Engineer: A histidine sits on a strand of our target, near a helix rich in hydrophobic side chains. The protein is the Suppressor of fused-like domain-containing protein from Auriculariopsis ampla, and the binder is a nanobody, numbered sequentially rather than by an antibody scheme.

Target: MEYAGQPSPVVAPPKMPGFLQSSHPSQADIPELPAEHWTTPDHYWNYGWPMSMDEVHAFLEAHRPRRLQSAPIFKLVAVGSFATINSGWYGVRHVYVEPTESVNGLSELATPDGRPGVSFFMLVSTASEYYFRTRPSKEQMAKLVELFGKEPCWMKDALEKKLWHEYYHFDI

Starting nanobody: QLQLVESGGGLVQAGGSMRLSCAASGSIIEYLIGWHRQAPGKQRELVAAIHPPLFYYDDSVKGRFTISRDNTKNTVYLQMNSLKVEDTAVYYCARIDFMDGLKRYWGQGTQVTVSS

Predicted starting complex, target first:
């Protein structure tokens, strides 16, 4: 398990309830990593939801936050928090993924290194054993799929691994 | 409740640098923290915010200001470089509660005065 000394919604060092049993039969099934993962060794891969800013706005409108701030950071943090609260899964985190031909709605917030990035709400990541093996239950996944209104997918993280560890301080 | 105390303000000449600190009474890991400023006769405005890996800068300060945080000291910083007279304001640190209508929980503020 890789320690990232970055802030997260959990007090450091985080002790997330219920994450330690990798053999829990109620964990959601997650597809195998795409074959491209083997040819992109400088990047981590994430499983979750890419969202354009139009999709972020639709999500927030559908779930009726009392007020929207104009600054993009509030919108993006709110998506992750609503997903966490309504599913009961504490693992929903915002990251950036590399745009593809079909998924190219760039985030309003620049990536830390200024490269193009799509906002992505991740559940699972290759960034550490903890992020890879810690999964929502089948019930939590069903709630998340309903909230996001689409199936999650694997996408390549927009940051090279070196930068990933500098900018993502997820305390575990 | 989490308490925030700003420090590091003062008088500085234009072109100079200054670092503001926002010390919290407890862990800041899970919070969205923002620096705001209020110039005389103006409304308080968001200058920068941090919730890693997310950070935001107002266009007026991009390239000159850097927000950061140190979780071991429960402190958020605002490094201000190439200061201009129009940066003169009271600077406020806030915890922003996106679950409660984006309610802000403010510190007391620290004065920054940029002289020409």
């Amino acid at each position: 398990m890789e320690y990232a000394g970055q802030p997260s919604p959990v007090v450091a060092p985080p002790k997330m309830p219920g994450f330690l049993q990798s053999s829990h039969p109620s964990q959601a099934d997650i597809p195998e990593l795409p074959a491209e993962h083997w040819t992109t060794p400088d990047h981590y891969w994430n499983y979750g939801w890419p969202m354009s800013m139009d999709e972020v706005h639709a999500f927030l409108e559908a779930h009726r936050p009392r007020r929207l701030q104009s600054a993009p950071i509030f919108k993006l943090v709110a998506v992750g928090s609503f997903a966490t609260i309504n599913s009961g899964w504490y693992g929903v985190r915002h990251v950036y993924v590399e745009p593809t031909e079909s998924v190219n709605g760039l985030s309003e917030l620049a990536t830390p290194d200024g490269r193009p990035g799509v906002s992505f709400f991740m559940l699972v990541s290759t960034a550490s054993e903890y992020y890879f093996r810690t999964r929502p239950s089948k019930e939590q996944m069903a709630k998340l799929v309903e909230l996001f209104g689409k199936e999650p997918c694997w996408m390549k993280d927009a940051l090279e691994k070196k930068l990933w560890h500098e900018y993502y301080h997820f305390d575990i | 409740q989490l308490q925030l105390v700003e420090s590091g303000g003062g008088l500085v000449q234009a072109g100079g640098s200054m670092r503001l600190s926002c010390a919290a009474s407890g862990s800041i890991i899970e919070y969205l923290i923002g620096w705001h400023r209020q110039a005389p006769g103006k409304q308080r405005e968001l200058v920068a915010a941090i919730h890693p890996p997310l950070f935001y800068y107002d266009d007026s300060v991009k390239g000159r200001f850097t927000i950061s945080r140190d979780n071991t000291k429960n402190t958020v910083y605002l490094q201000m470089n190439s200061l201009k007279v129009e940066d003169t304001a009271v600077y406020y640190c806030a915890r922003i509660d996106f679950m409660d209508g984006l309610k802000r929980y403010w510190g007391q503020g620290t004065q920054v005065t940029v002289s020409s």

Analyst: Every structure and outcome here is predicted, not measured. Each candidate is ranked against the reference, the best design so far.

Engineer: What about binder Glu30 to Leu in CDR1, with Pro52 to Phe and Pro53 to Phe in CDR2?

Analyst: It comes out about level in the prediction, so the start remains the reference. Neither docks reliably, despite the candidate's added hydrophobic surface.

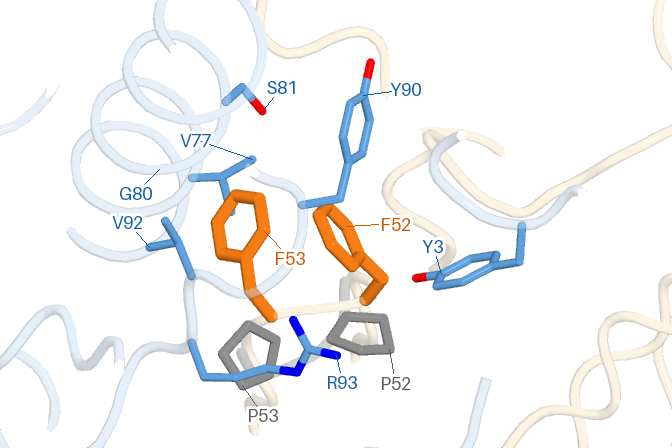
Pro52 to Phe and Pro53 to Phe, old side chains gray and new orange, near target Val77 and Arg93 in blue, with the old binder overlaid on the new pose. Here and below, any dashes link polar atoms that lie close in one sampled model; the description keeps to bonds found in a majority of the models.

Engineer: And Pro53 to Lys, Tyr56 to Asn and, in CDR3, Gly101 to Ala?

Analyst: That comes out behind, with no dependable placement to explain why.

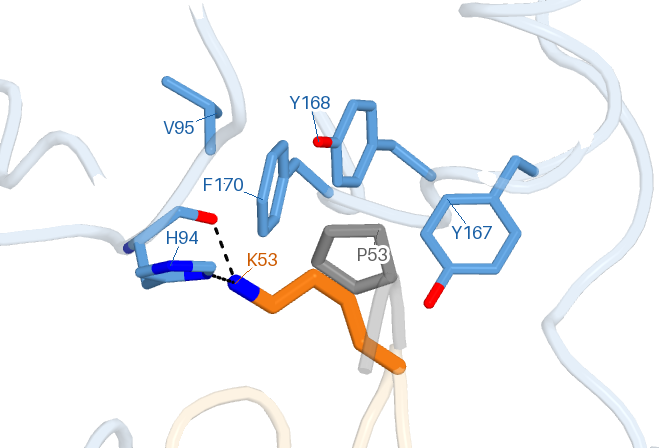
Pro53 to Lys near target His94 and Tyr168.

Engineer: Glu30 to Gln with Leu32 to Trp?

Analyst: Also behind. The docking stays uncertain, so contacts cannot account for it.

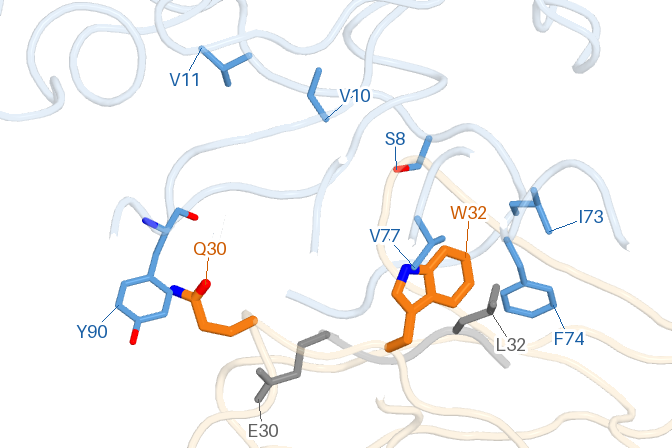
Glu30 to Gln and Leu32 to Trp near target Phe74 and Tyr90.

Engineer: Pro53 to Ser with Lys103 to Thr?

Analyst: This comes out far ahead in the prediction and becomes the reference. A defined interface appears, where Ser53 hydrogen-bonds to the backbone of target His94, that strand histidine, and nestles against Tyr168 and Phe170. Serine can donate hydrogen bonds where proline cannot, which may help. Thr103 in CDR3 makes no lasting contact, but the two replacements cannot be judged separately.

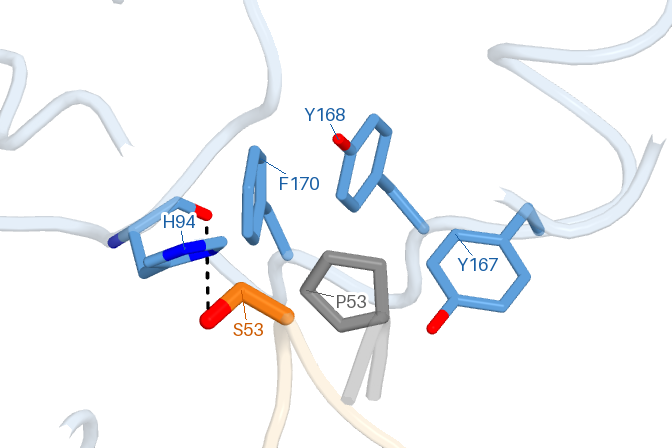
Pro53 to Ser near target His94, Tyr168 and Phe170.

Engineer: How about Ser53 to Ile with Tyr56 to Val?

Analyst: It falls behind. Ile53 bonds to target His94 through its backbone and reaches Gly80 and Ser81, but has no hydroxyl. The smaller Val56 keeps target Ile73 and loses Ala71. The binder shifts, breaking the salt bridge between its Glu30 and target Arg93.

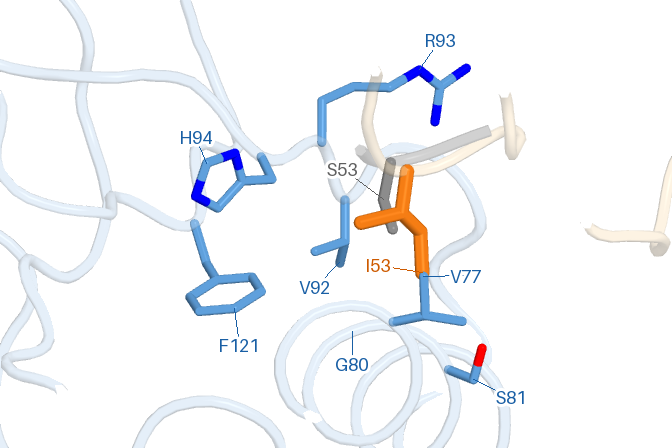
Ser53 to Ile near target Gly80 and His94, with the old binder overlaid on the new pose.

Engineer: Ser53 to Met with Phe98 to Tyr in CDR3?

Analyst: The prediction puts it behind. The binder docks differently, with Met53 reaching target Val77 and Phe121, while Tyr98 lacks the phenylalanine's contacts with target Phe74 and Ala78. A long side chain may not fit where serine sits.

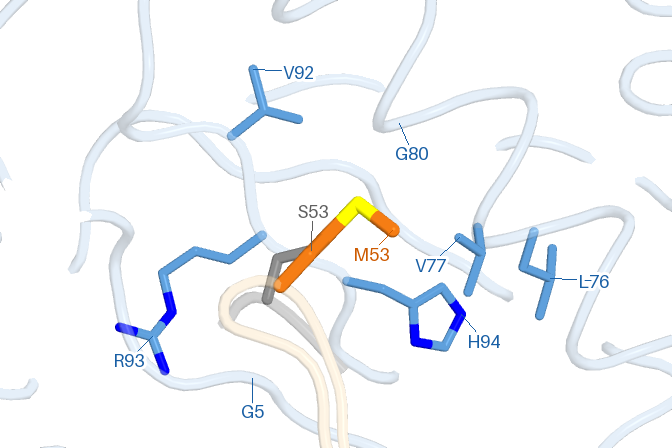
Ser53 to Met near target Val77 and His94, with the old binder overlaid on the new pose.

Engineer: Ser53 to Pro with Phe55 to Thr?

Analyst: Behind again. Pro53 loses the hydrogen bond to target His94, though its backbone bonds to Tyr167. Thr55 only grazes the target, whereas the phenylalanine rests against Tyr167 and His169. The binder shifts but still docks, so proline at 53 does not by itself prevent docking.

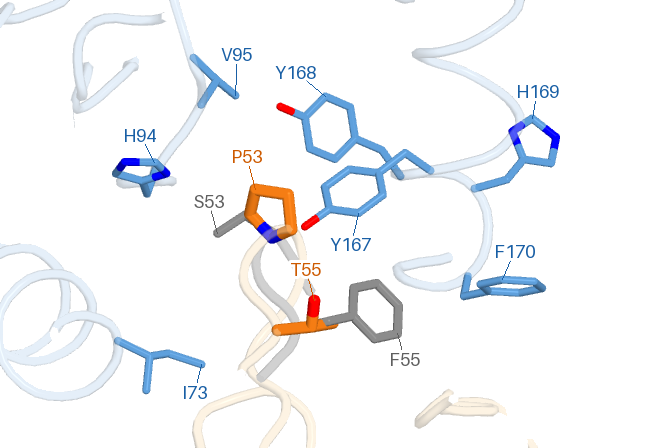
Ser53 to Pro and Phe55 to Thr near target His94 and Tyr167.

Engineer: What happens with Glu30 to Lys and Ala49 to Thr?

Analyst: The candidate comes out far behind, with no reliable placement. Lysine puts a positive charge where glutamate pairs with target Arg93, so repulsion is plausible. Ala49 just brushes target Ile73, however, and threonine could also crowd that spot.

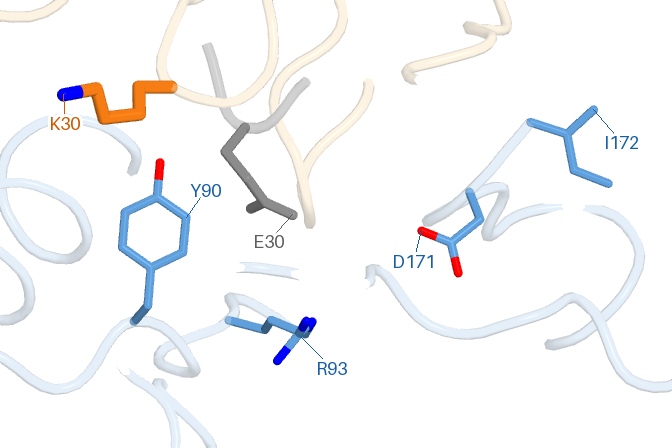
Glu30 to Lys near target Arg93 and Asp171.

Engineer: Leu54 to Thr with Met99 to Phe?

Analyst: Far behind as well, and the docking becomes uncertain. Leu54 fills a largely hydrophobic patch of target Ile73, Leu76, His94 and Leu109, which small, polar threonine probably suits poorly. Flexible Met99 lies against target Phe82 and Ile85, where a rigid ring may not fit.

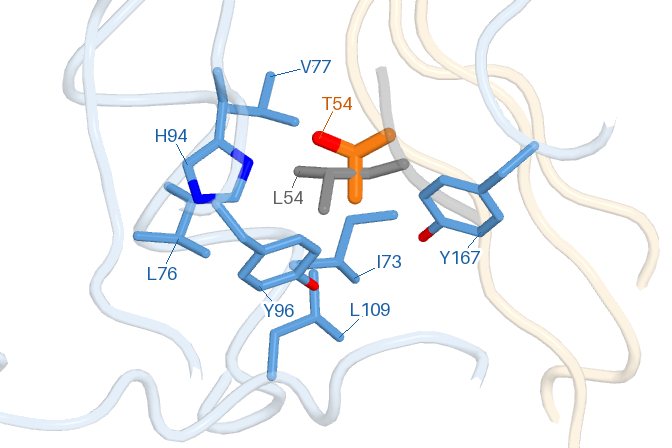
Leu54 to Thr near target Ile73, Leu76 and Leu109.

Engineer: And Leu54 to Ile with Leu102 to Phe?

Analyst: That lands behind the reference. Ile54 keeps the same target neighbours and adds Val77, but Phe102 loses the leucine's contact with target Gln69. The binder also shifts and gives up its Glu30 salt bridge.

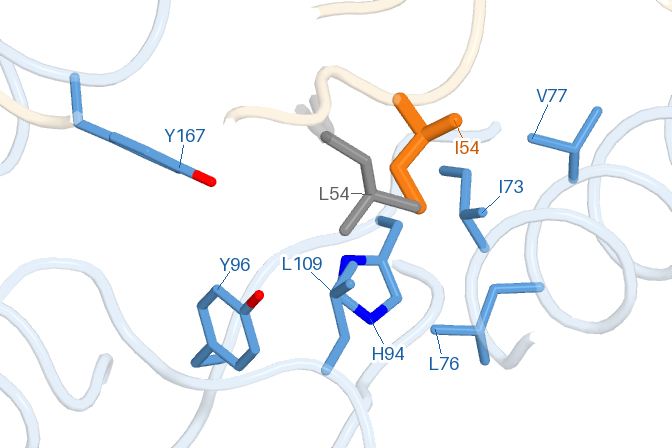
Leu54 to Ile near target Leu76 and Val77.

Engineer: Glu30 to Trp, Leu32 to Met and Ile96 to Val?

Analyst: Together they come out behind. In a shifted pose, Trp30 trades the salt bridge for contact with target Tyr90. Met32 loses target Val77, and the shorter Val96 scarcely reaches Phe74, suggesting a looser fit along the helix.

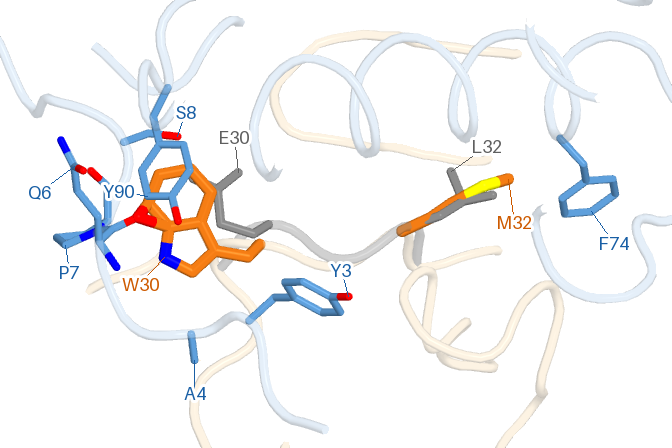
Glu30 to Trp and Leu32 to Met near target Phe74 and Tyr90, with the old binder overlaid on the new pose.

Engineer: Leu54 to Ile with Phe98 to Leu?

Analyst: It is behind in the prediction. Ile54 again adds target Val77. Leu98 keeps only Val77, losing target Phe74, Ala78, Ser81 and a backbone hydrogen bond to Arg64. Reduced helix coverage may be the cost, though isoleucine's branching could contribute.

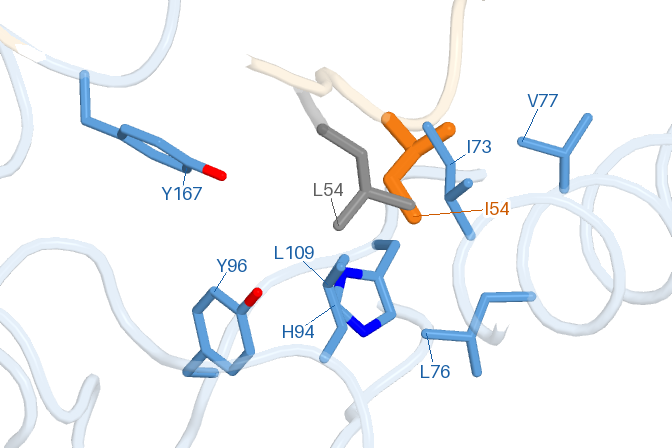
Leu54 to Ile near target Ile73, Val77 and His94.

Engineer: Phe55 to Val with Met99 to Leu?

Analyst: This pair comes out ahead, and both carry forward. Val55 gives up target His169 but stays against Tyr167 and gains a backbone hydrogen bond to it. Leu99 keeps target Ile85 without Phe82, and binder Tyr56 picks up target Pro72. The CDR2 loop may sit better, but neither replacement is isolated.

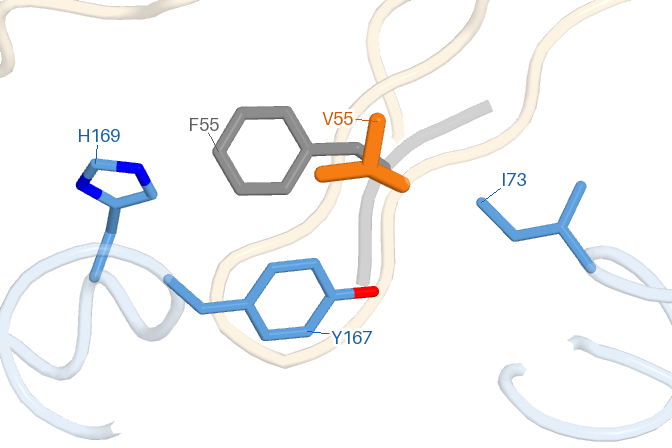
Phe55 to Val near target Tyr167 and His169.

Engineer: What about Tyr31 to Lys, Pro52 to Leu and Val55 to Phe?

Analyst: The prediction places it ahead, making it the reference. Leu52 trades a backbone bond with target His169 for contact with Arg93, keeping Phe170. Phe55 loses its bond to target Tyr167 but lies against that ring and Pro112. The pose shifts, and Ser53 gains another hydrogen bond to target His94. Position 31 has no stable contact either way, and the credit cannot be divided.

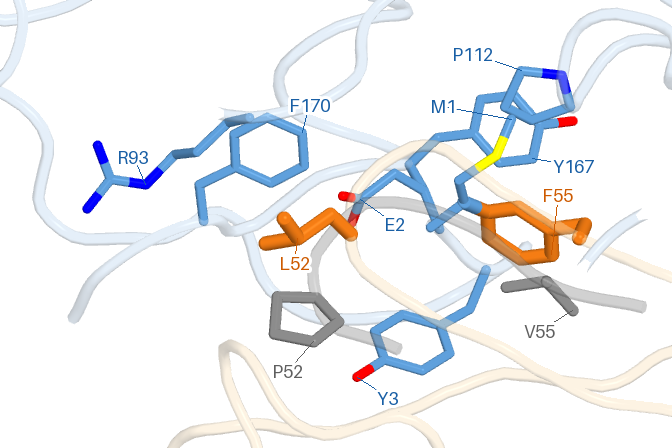
Pro52 to Leu and Val55 to Phe near target Arg93, Pro112 and Tyr167.

Engineer: Phe98 to Trp alone?

Analyst: It comes out ahead and is kept. In the reference, Phe98 now touches only target Val77, while Trp98 meets Ser81 and Thr84 farther along the helix. Binder Leu32 loses target Phe74, and Ala49 loses Ile73. The gain belongs to this replacement, perhaps because the larger ring covers more helix surface.

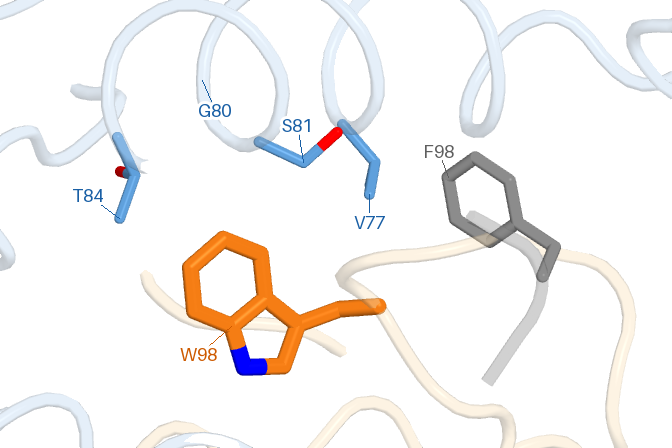
Phe98 to Trp near target Ser81 and Thr84, with the old binder overlaid on the new pose.

Engineer: His51 to Trp, Leu99 to Tyr and Arg104 to Lys?

Analyst: That falls far behind and no longer docks convincingly. His51 only skims target Val77, Leu99 fits against target Ser81 and Ile85, and Arg104 hydrogen-bonds to target Gln69. Bigger rings may crowd the helix, and lysine may not reproduce arginine's bond.

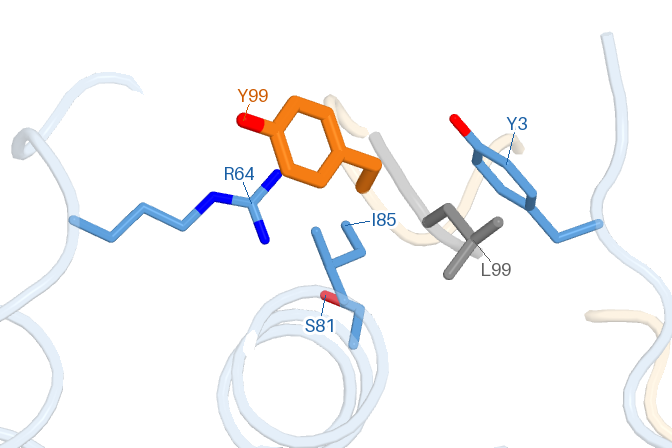
Leu99 to Tyr near target Ser81 and Ile85, with the candidate overlaid on the reference pose.

Engineer: Which design ranks highest overall?

Analyst: The Trp98 candidate, far ahead of the start in the prediction. It also carries Lys31, Leu52, Ser53, Leu99 and Thr103.

Its sequence: QLQLVESGGGLVQAGGSMRLSCAASGSIIEKLIGWHRQAPGKQRELVAAIHLSLFYYDDSVKGRFTISRDNTKNTVYLQMNSLKVEDTAVYYCARIDWLDGLTRYWGQGTQVTVSS

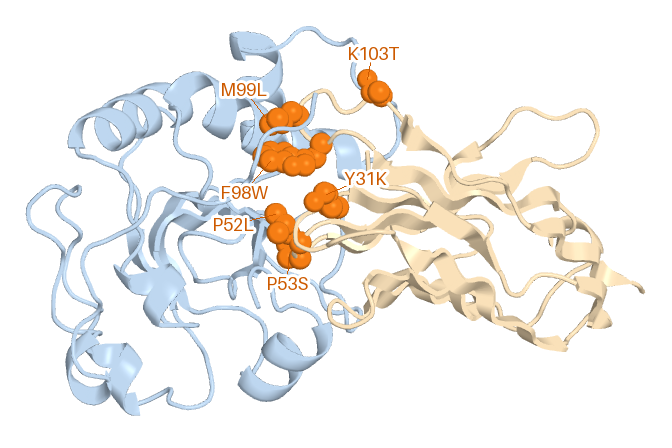
The final complex, target pale blue and binder pale orange, with side chains that differ from the start as orange spheres.

Engineer: So what does this target want from a binder?

Analyst: At the target's strand, the predictions favor polar partners: a small hydrogen-bonding serine at binder position 53 for His94, and glutamate at 30 for Arg93. Along its helix they favor hydrophobic cover, with Leu54 on target Ile73 and Leu76, Tyr56 on Pro72, Leu32 on Val77, Ile96 on Phe74, Trp98 on Ser81 and Thr84, and Leu99 on Ile85. Binder Leu52 and a hydrophobic residue at 55, valine or phenylalanine, meet the target's loop aromatics Phe170 and Tyr167.

They disfavor candidates with a positive charge at 30, bulk at 53, threonine or isoleucine at 54, a smaller side chain at 98 or a ring at 99. Only Trp98 is tested alone, so the other preferences remain inferences from combined replacements.